# Substitutions in a nanobody against a cupin protein

The target is a bacterial Cupin 2 domain-containing protein.

Target sequence: MSNLFADLPPEGAAEEAFATLLTAPGARIERIVSRGQASPPGFWYDQDEDEWVAVLAGAATLRFEDTPAPLNLTAGDHVWIAAHRRHRVEATADPTIWLAVHLARG

Starting nanobody, numbered sequentially rather than by an antibody scheme: QVQLQESGGGLVEAGGSLRLSCLGSGLLSVFVQTGWFRQAPGKEREFVASITNLGGTTNYADSVKGRFTISRDNAKNTVYLQMSSLKPEDTAVYYCAGFGPPPYSVWGQGTQVTVSS

In silico complex, binder last:
């Protein structure tokens, strides 16, 4: 695909859609479309790679285990998440379009 | 899209052991983490354990720490949950889940574990 805002999953989709846009040595770039999905209770991401993620459309709420207040993201917002910084997605608007970059530690 | 298939559930006496397996129809390495959840009748689905794809970092719910071990075998494209010292309270349907870039997730259909007293 050549437009990050095109080809969204239908409304009411049970699962998020994702597409790998680029795989290169040390990096992976992905687009994700959420429609209200959130991390299940008790689950925390504890990823091995650094991640840069941006919200291109919609809104999301992230929670970091090390930070009492949640982080609210709207279109244009982005965040760097260091490897093993535990986090979860508490809410997403319908739709929310994410651009994620995963970087190997090296 | 990767599909997940659980196996290894069954009936076991309290104090016994079981090993659950989660096999992907495609490479599990597309996920950043794979985990196990369980749901007892009339209760909410709860987290049991997770393992990261690259570094093998494990996390456990407090209720299973010291009794359950999550592991992976990349050559077999499989994630395991070794359950030991099983209690009747561990009775549930156990679900495997794969977690991609947040909050992307994929779920299996579940396998029943029943622990008799």
């Amino acid at each position: 695909m050549s437009n990050l805002f095109a080809d969204l999953p239908p409304e009411g989709a049970a699962e998020e859609a994702f597409a790998t846009l680029l795989t290169a040595p040390g990096a992976r770039i992905e687009r994700i479309v959420s429609r209200g999905q959130a991390s299940p209770p008790g689950f925390w991401y504890d990823q091995d790679e650094d991640e840069w993620v941006a919200v291109l459309a919609g809104a999301a709420t992230l929670r970091f285990e090390d930070t009492p207040a949640p982080l609210n993201l709207t279109a244009g917002d982005h965040v760097w998440i260091a490897a093993h910084r535990r986090h979860r997605v508490e809410a997403t608007a319908d739709p929310t379009i994410w651009l994620a970059v995963h970087l190997a530690r090296g | 899209q990767v599909q997940l298939q659980e196996s290894g559930g069954g009936l076991v006496e309290a104090g016994g052991s079981l090993r659950l397996s989660c096999l992907g129809s495609g490479l599990l390495s597309v996920f950043v983490q794979t985990g196990w959840f369980r749901q007892a009748p009339g209760k909410e689905r709860e987290f049991v354990a997770s393992i990261t794809n690259l570094g093998g970092t494990t996390n456990y719910a407090d209720s299973v720490k010291g009794r359950f071990t999550i592991s992976r075998d990349n050559a077999k494209n499989t994630v395991y949950l070794q359950m030991s010292s099983l209690k009747p309270e561990d009775t549930a349907v156990y679900y495997c889940a794969g977690f991609g870039p947040p909050p992307y997730s994929v779920w299996g259909q579940g396998t029943q574990v029943t622990v008799s007293s």

Every structure and binding outcome here comes from a computed prediction of the interface, not from measurement.

## Candidate 1

What follows from changing the binder's proline 101 to valine, in CDR3?

Prediction: The substitution is predicted to destabilize the complex. Pro101 rests against the target's Glu30 and Ile32, whereas valine meets Glu51, Ala100 and His102. The shift suggests that proline's rigid ring helps position the loop. The starting design remains the baseline.

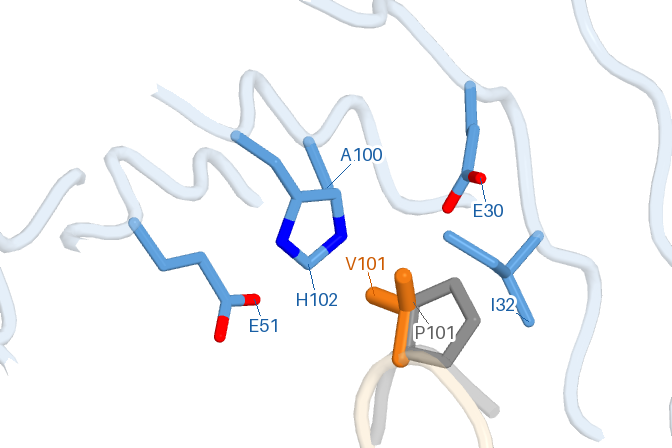
Proline 101 to valine, with the old side chain gray, the new one orange, and target residues including Glu30, Ile32 and Glu51 blue. Throughout, dashed lines are the polar contacts of just the one model drawn; only those that persist from model to model count as bonds in the text.

## Candidate 2

How do asparagine 59 to lysine in CDR2 and tyrosine 104 to histidine in CDR3 fare together?

Prediction: The pair is computed to be unfavorable. Asn59 hydrogen-bonds to the target's Asp46 and Arg86; lysine loses these bonds and brings positive charge beside Arg86. His104 keeps contact with target Phe18 and a backbone bond to Glu16. Repulsion is a plausible cause, though neither substitution is tested alone.

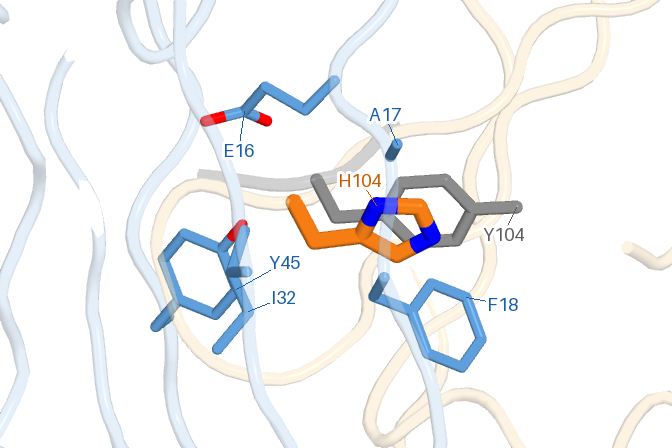
Tyrosine 104 to histidine, near target Glu16, Phe18 and Tyr45.

## Candidate 3

What does asparagine 53 to histidine do in CDR2?

Prediction: Computed stability is about the same. Asn53 only grazes the target's Asp48, and histidine finds no lasting partner, so there seems little to gain or lose. The baseline keeps asparagine.

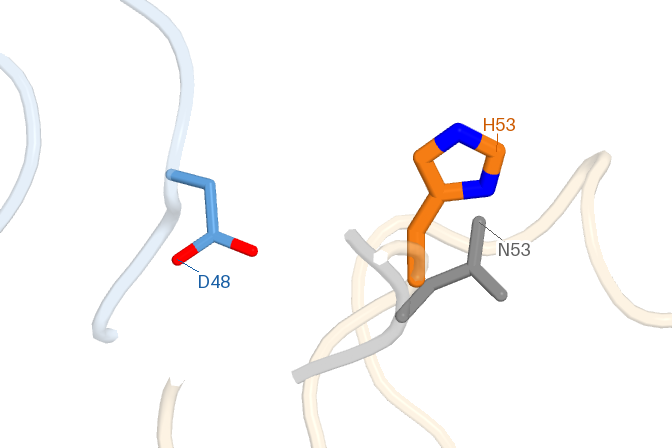
Asparagine 53 to histidine, with target Asp48.

## Candidate 4

How does the complex respond to tyrosine 104 to valine in CDR3?

Prediction: The substitution is computed to be neutral. Like tyrosine, valine touches the target's Glu16 and Phe18 and bonds to Glu16 through its backbone. An added Ile32 contact and backbone bond to Tyr45 bring no net benefit.

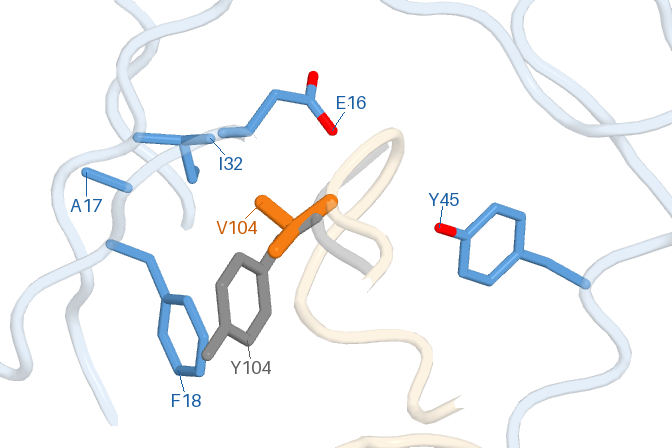
Tyrosine 104 to valine, beside target Glu16, Phe18 and Ile32.

## Candidate 5

What is the effect of proline 102 to alanine, also in CDR3?

Prediction: Predicted stability hardly moves. The residue trades the target's Tyr45 for Trp98, and one aromatic neighbor may compensate for the other. Elsewhere, binder Thr57 reaches target Asp46, while binder Gly55 loses its backbone bond to target Asp48.

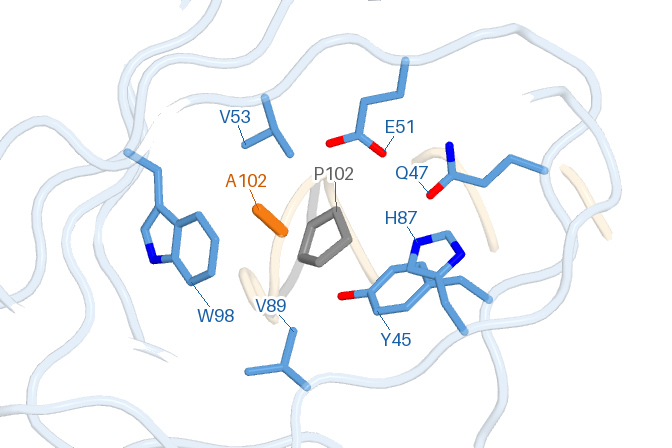
Proline 102 to alanine, near target Tyr45, Val89 and Trp98.

## Candidate 6

What happens with valine 32 to glutamine in CDR1?

Prediction: Glutamine is predicted to destabilize the complex. Val32 lies against the target's Tyr45 and Gln47. Glutamine hydrogen-bonds to Gln47 and His102 but leaves Tyr45. Polar groups must shed water to pair up, so the new bonds may not repay the lost nonpolar contact.

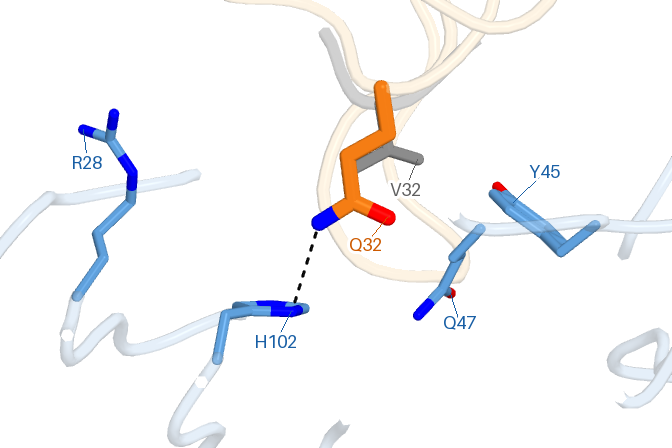
Valine 32 to glutamine, with target Tyr45, Gln47 and His102.

## Candidate 7

How does valine 32 to glutamate fare at the same site?

Prediction: This is computed to be unfavorable. Glutamate forms a salt bridge with the target's Arg28 and still touches Gln47, but it too gives up Tyr45. A charge pair apparently cannot replace valine's compact fit.

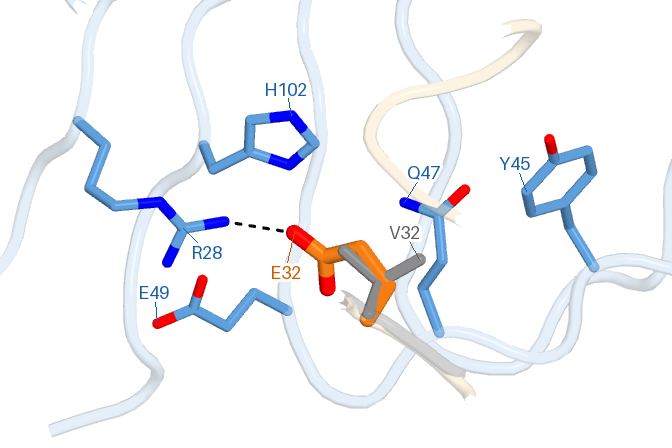
Valine 32 to glutamate, near target Arg28, Tyr45 and Gln47.

## Candidate 8

What comes of asparagine 59 to threonine in CDR2?

Prediction: No real change in stability is predicted. Threonine keeps the hydrogen bond to the target's Arg86 and loses the one to Asp46, which therefore looks dispensable.

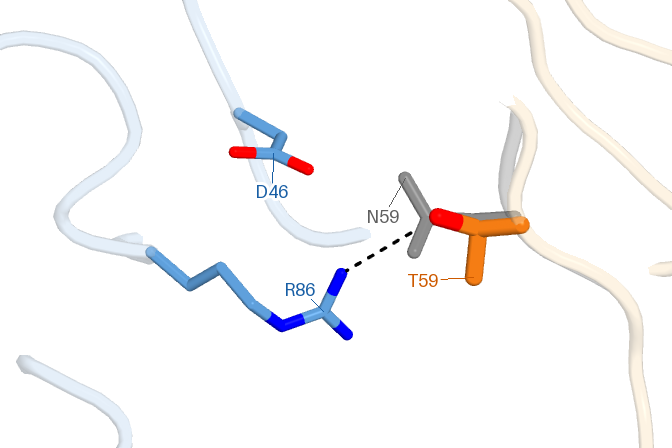
Asparagine 59 to threonine, beside target Asp46 and Arg86.

## Candidate 9

And what of asparagine 59 to glutamine?

Prediction: Glutamine is computed to be neutral. The longer amide retains the bond to the target's Arg86 and exchanges Asp46 for the backbone of Trp44. An uncharged partner for Arg86 seems sufficient here, something lysine does not supply.

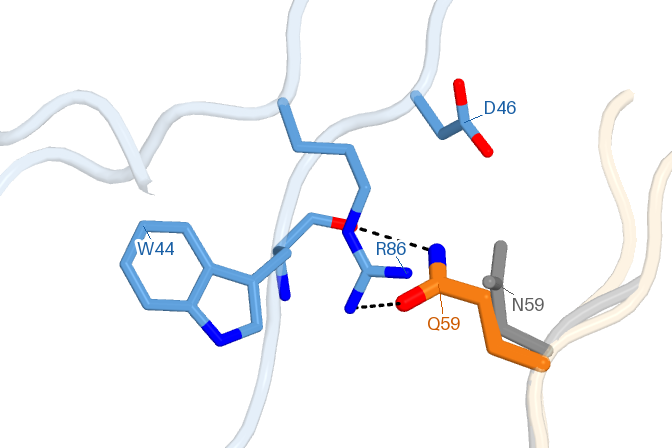
Asparagine 59 to glutamine, with target Trp44, Asp46 and Arg86.

## Candidate 10

What does tyrosine 104 to glycine do in CDR3?

Prediction: The complex is predicted to be about as stable as the baseline. Glycine loses the target's Phe18 but preserves the backbone bond to Glu16, which may matter more than the ring. Other contacts adjust: binder Val106 meets target Glu15, and binder Thr57 replaces Leu54 and Gly55 in bonding to target Asp48.

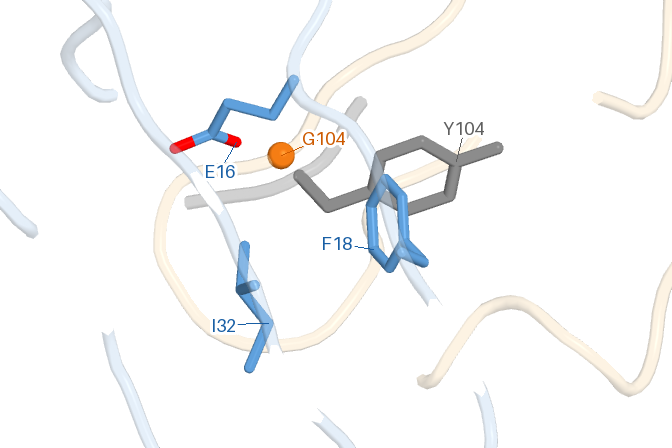
Tyrosine 104 to glycine, near target Glu16, Phe18 and Ile32.

## Candidate 11

How does valine 32 to leucine in CDR1 compare with the baseline?

Prediction: Leucine is predicted to destabilize the complex. It keeps the target's Tyr45 and Gln47 and adds His102, yet binder Leu54 and Gly55 lose their backbone bonds to target Asp48. Glutamine, glutamate and leucine all reach farther than valine, suggesting that size limits this position.

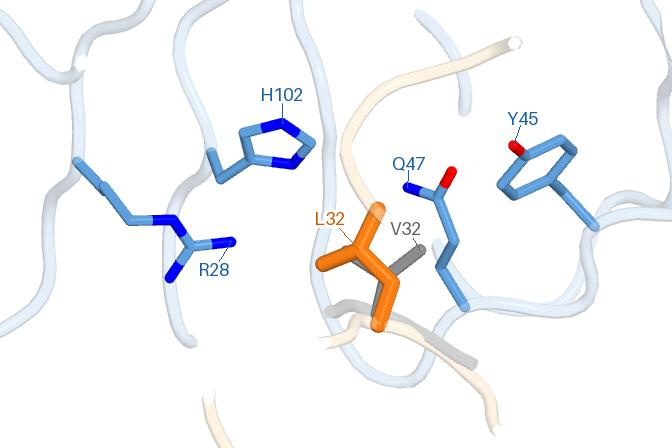
Valine 32 to leucine, beside target Tyr45, Gln47 and His102.

## Candidate 12

What results from combining glycine 100 to arginine with proline 102 to glutamate in CDR3?

Prediction: Together they are predicted to stabilize the complex, and both enter the baseline. Arg100 keeps glycine's backbone bond to the target's Tyr45, adds a salt bridge with Glu30 and lies against Phe18. Glu102 leaves target Tyr45 for Val89 and Trp98 and hydrogen-bonds to His87. The gains apparently outweigh nearby like charges on the target, Arg28 and Glu51, but neither substitution can be credited alone.

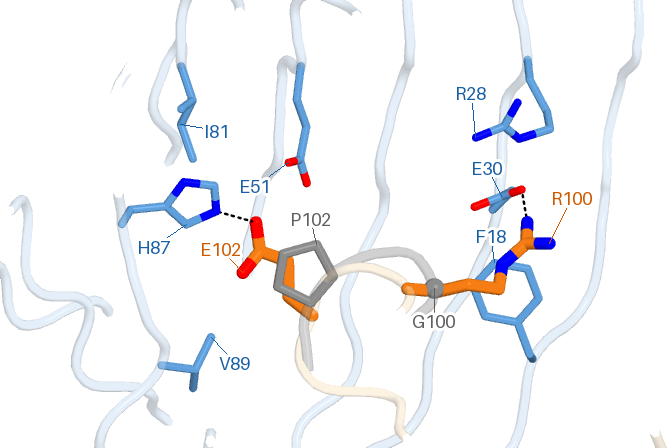
Glycine 100 to arginine and proline 102 to glutamate, with target Phe18, Glu30, Glu51 and His87.

## Candidate 13

What is the effect of glycine 55 to glutamate in CDR2?

Prediction: The substitution is computed to be favorable and is carried forward. The backbone bond to the target's Asp48 survives, while the new side chain hydrogen-bonds to His84 and forms a salt bridge with Arg105. These partners probably offset the closeness of negatively charged Asp48.

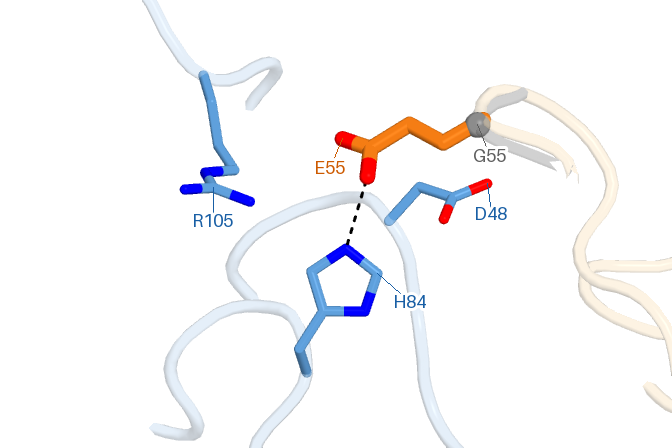
Glycine 55 to glutamate, near target Asp48, His84 and Arg105.

## Candidate 14

How do glutamate 102 to glycine and proline 103 to serine fare together in CDR3?

Prediction: The pair is computed to be neutral and is not kept. Glycine gives up Glu102's current contacts with the target's Ile32, Val53 and Trp98, but removes a like charge near Glu51. Serine stays against target Ala38 and Val89, adding hydrogen bonds to Glu16 and the backbone of Gln37 and Ala38. Gains and losses may cancel.

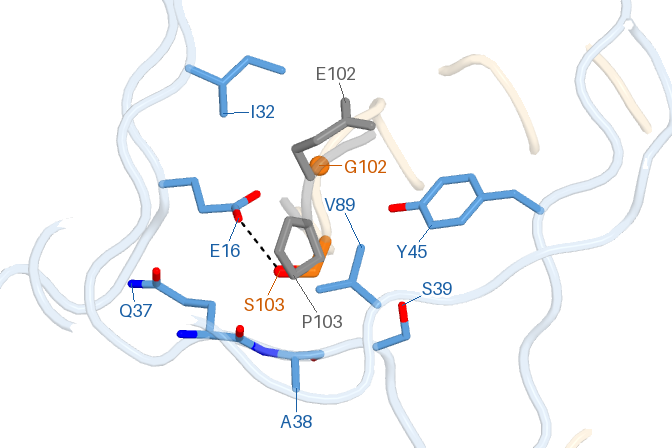
Glutamate 102 to glycine and proline 103 to serine, with target Glu16, Gln37, Ala38 and Val89.

## Candidate 15

What follows from proline 103 to alanine in CDR3?

Prediction: Alanine is predicted to stabilize the complex greatly, and it joins the baseline. It retains proline's contacts with the target's Gln37, Ala38 and Val89 and adds a backbone bond to Glu16. Binder Glu102 also trades its backbone bond to target Ser34 for bonds to Glu16 and Tyr45. Proline has no amide hydrogen and restricts the chain, so replacing it plausibly lets the backbone pair better.

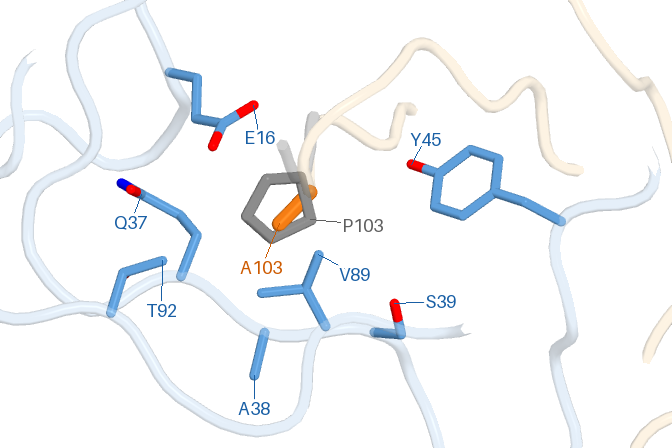
Proline 103 to alanine, beside target Glu16, Gln37, Ala38 and Val89.

## Candidate 16

What happens when proline 101 to lysine accompanies tyrosine 104 to asparagine in CDR3?

Prediction: The combination is computed to be strongly unfavorable. Lysine gains a salt bridge with the target's Glu51 but abandons proline's contacts with Tyr45 and Gln47. Asn104 keeps only target Phe18, losing the Glu16 backbone bond that valine and glycine preserved. Either substitution, or both, could be responsible.

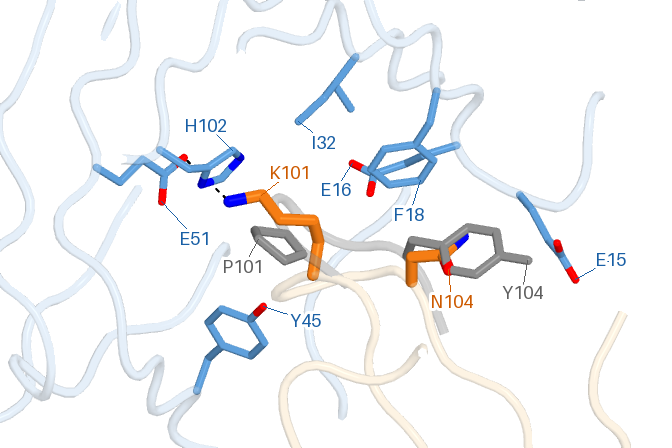
Proline 101 to lysine and tyrosine 104 to asparagine, near target Glu16, Phe18, Tyr45 and Glu51.

## Candidate 17

How does the complex respond to phenylalanine 99 to glutamate in CDR3?

Prediction: Glutamate is predicted to destabilize it severely. Phe99 sits against the target's Pro40 and Phe43, a nonpolar patch likely to suit a charge poorly. The variant cannot be placed reliably on the target, so its contacts are unknown.

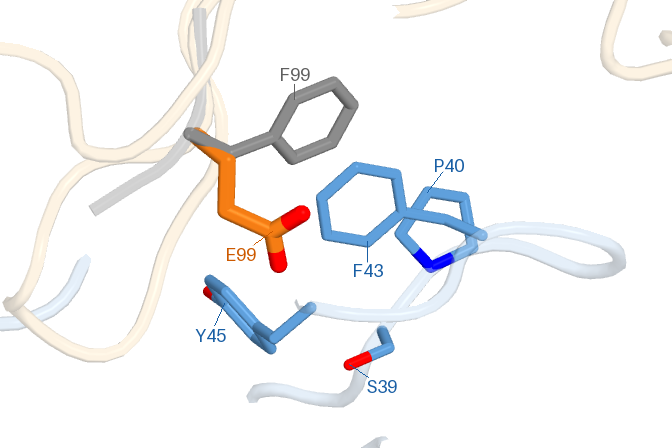
Phenylalanine 99 to glutamate, laid onto the baseline's pose, with target Pro40, Phe43 and Tyr45.

## Candidate 18

What does glutamine 33 to phenylalanine do in CDR1?

Prediction: This is computed to be highly unfavorable. Gln33 nestles against the target's Phe43 and Tyr45 and hydrogen-bonds to the backbone of Trp44 and Asp46. A bulky phenyl ring cannot make those bonds, a likely cause, although modelling yields no trustworthy arrangement to confirm it.

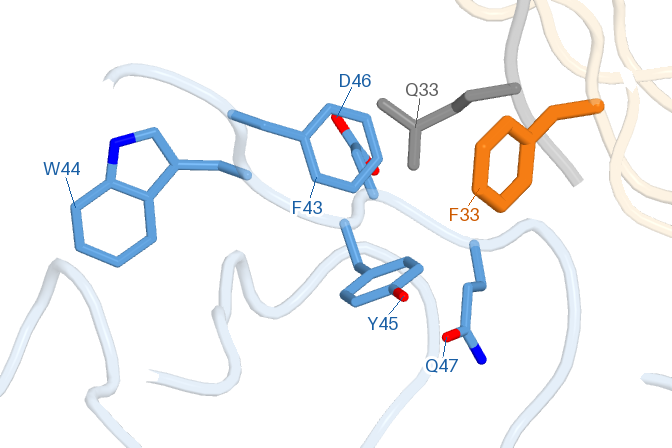
Glutamine 33 to phenylalanine, near target Phe43, Trp44, Tyr45 and Asp46.

## Candidate 19

What comes of glutamate 102 to leucine in CDR3?

Prediction: Predicted stability is essentially unchanged, and glutamate stays. Leucine keeps the backbone bonds to the target's Glu16 and Tyr45, removes the like charge near Glu51, and adds nonpolar contacts with Ile32, Val53 and Val89. The contacts do not explain why this brings no gain.

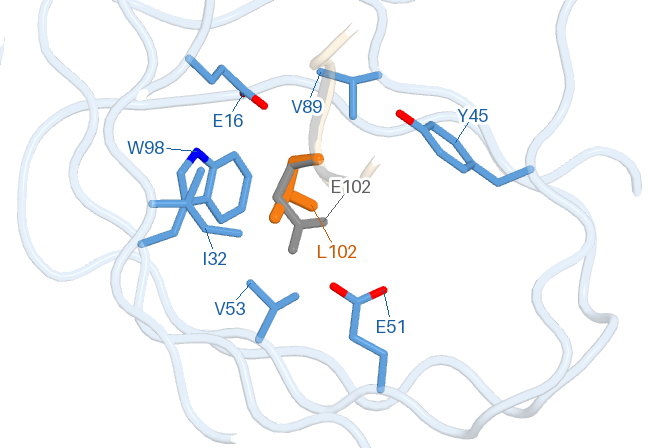
Glutamate 102 to leucine, with target Ile32, Glu51, Val53 and Trp98.

## What this target wants

The best design is candidate 15, predicted to form a far more stable complex than the starting nanobody. It carries glycine 55 to glutamate, glycine 100 to arginine, proline 102 to glutamate and proline 103 to alanine.

Final sequence: QVQLQESGGGLVEAGGSLRLSCLGSGLLSVFVQTGWFRQAPGKEREFVASITNLEGTTNYADSVKGRFTISRDNAKNTVYLQMSSLKPEDTAVYYCAGFRPEAYSVWGQGTQVTVSS

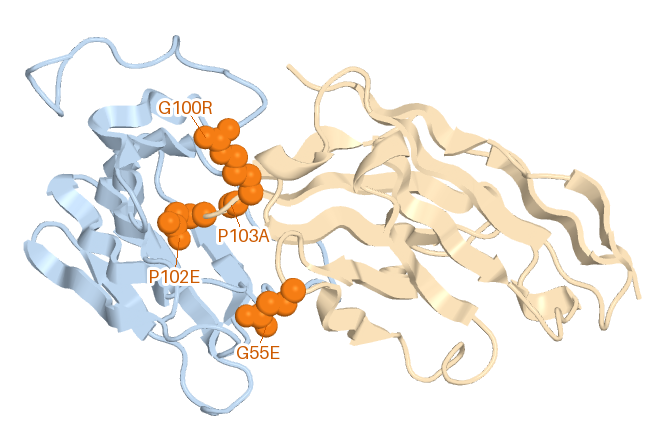
The final complex, with the target pale blue, the binder pale orange, and side chains that differ from the start as orange spheres.

The predictions favor aromatic cover for the target's Pro40 and Phe43, supplied by binder Phe99 with framework Phe37 and Trp107. Nearby they favor the binder's Gln33 amide for bonding to the target backbone, and a compact valine at 32. In CDR2, they favor glutamate at 55, near target His84, and an uncharged polar residue at 59, facing target Arg86.

In CDR3, they favor Arg100 reaching target Glu30, as introduced together with Glu102, along with proline at 101 and alanine at 103. Binder positions 102 and 104 accept varied side chains and seem to contribute largely through backbone bonds to the target's Glu16 or Tyr45.

The predictions argue against a negative charge at binder position 99, an aromatic ring at 33, longer side chains at 32, replacing Pro101 and, less certainly, a positive charge at 59.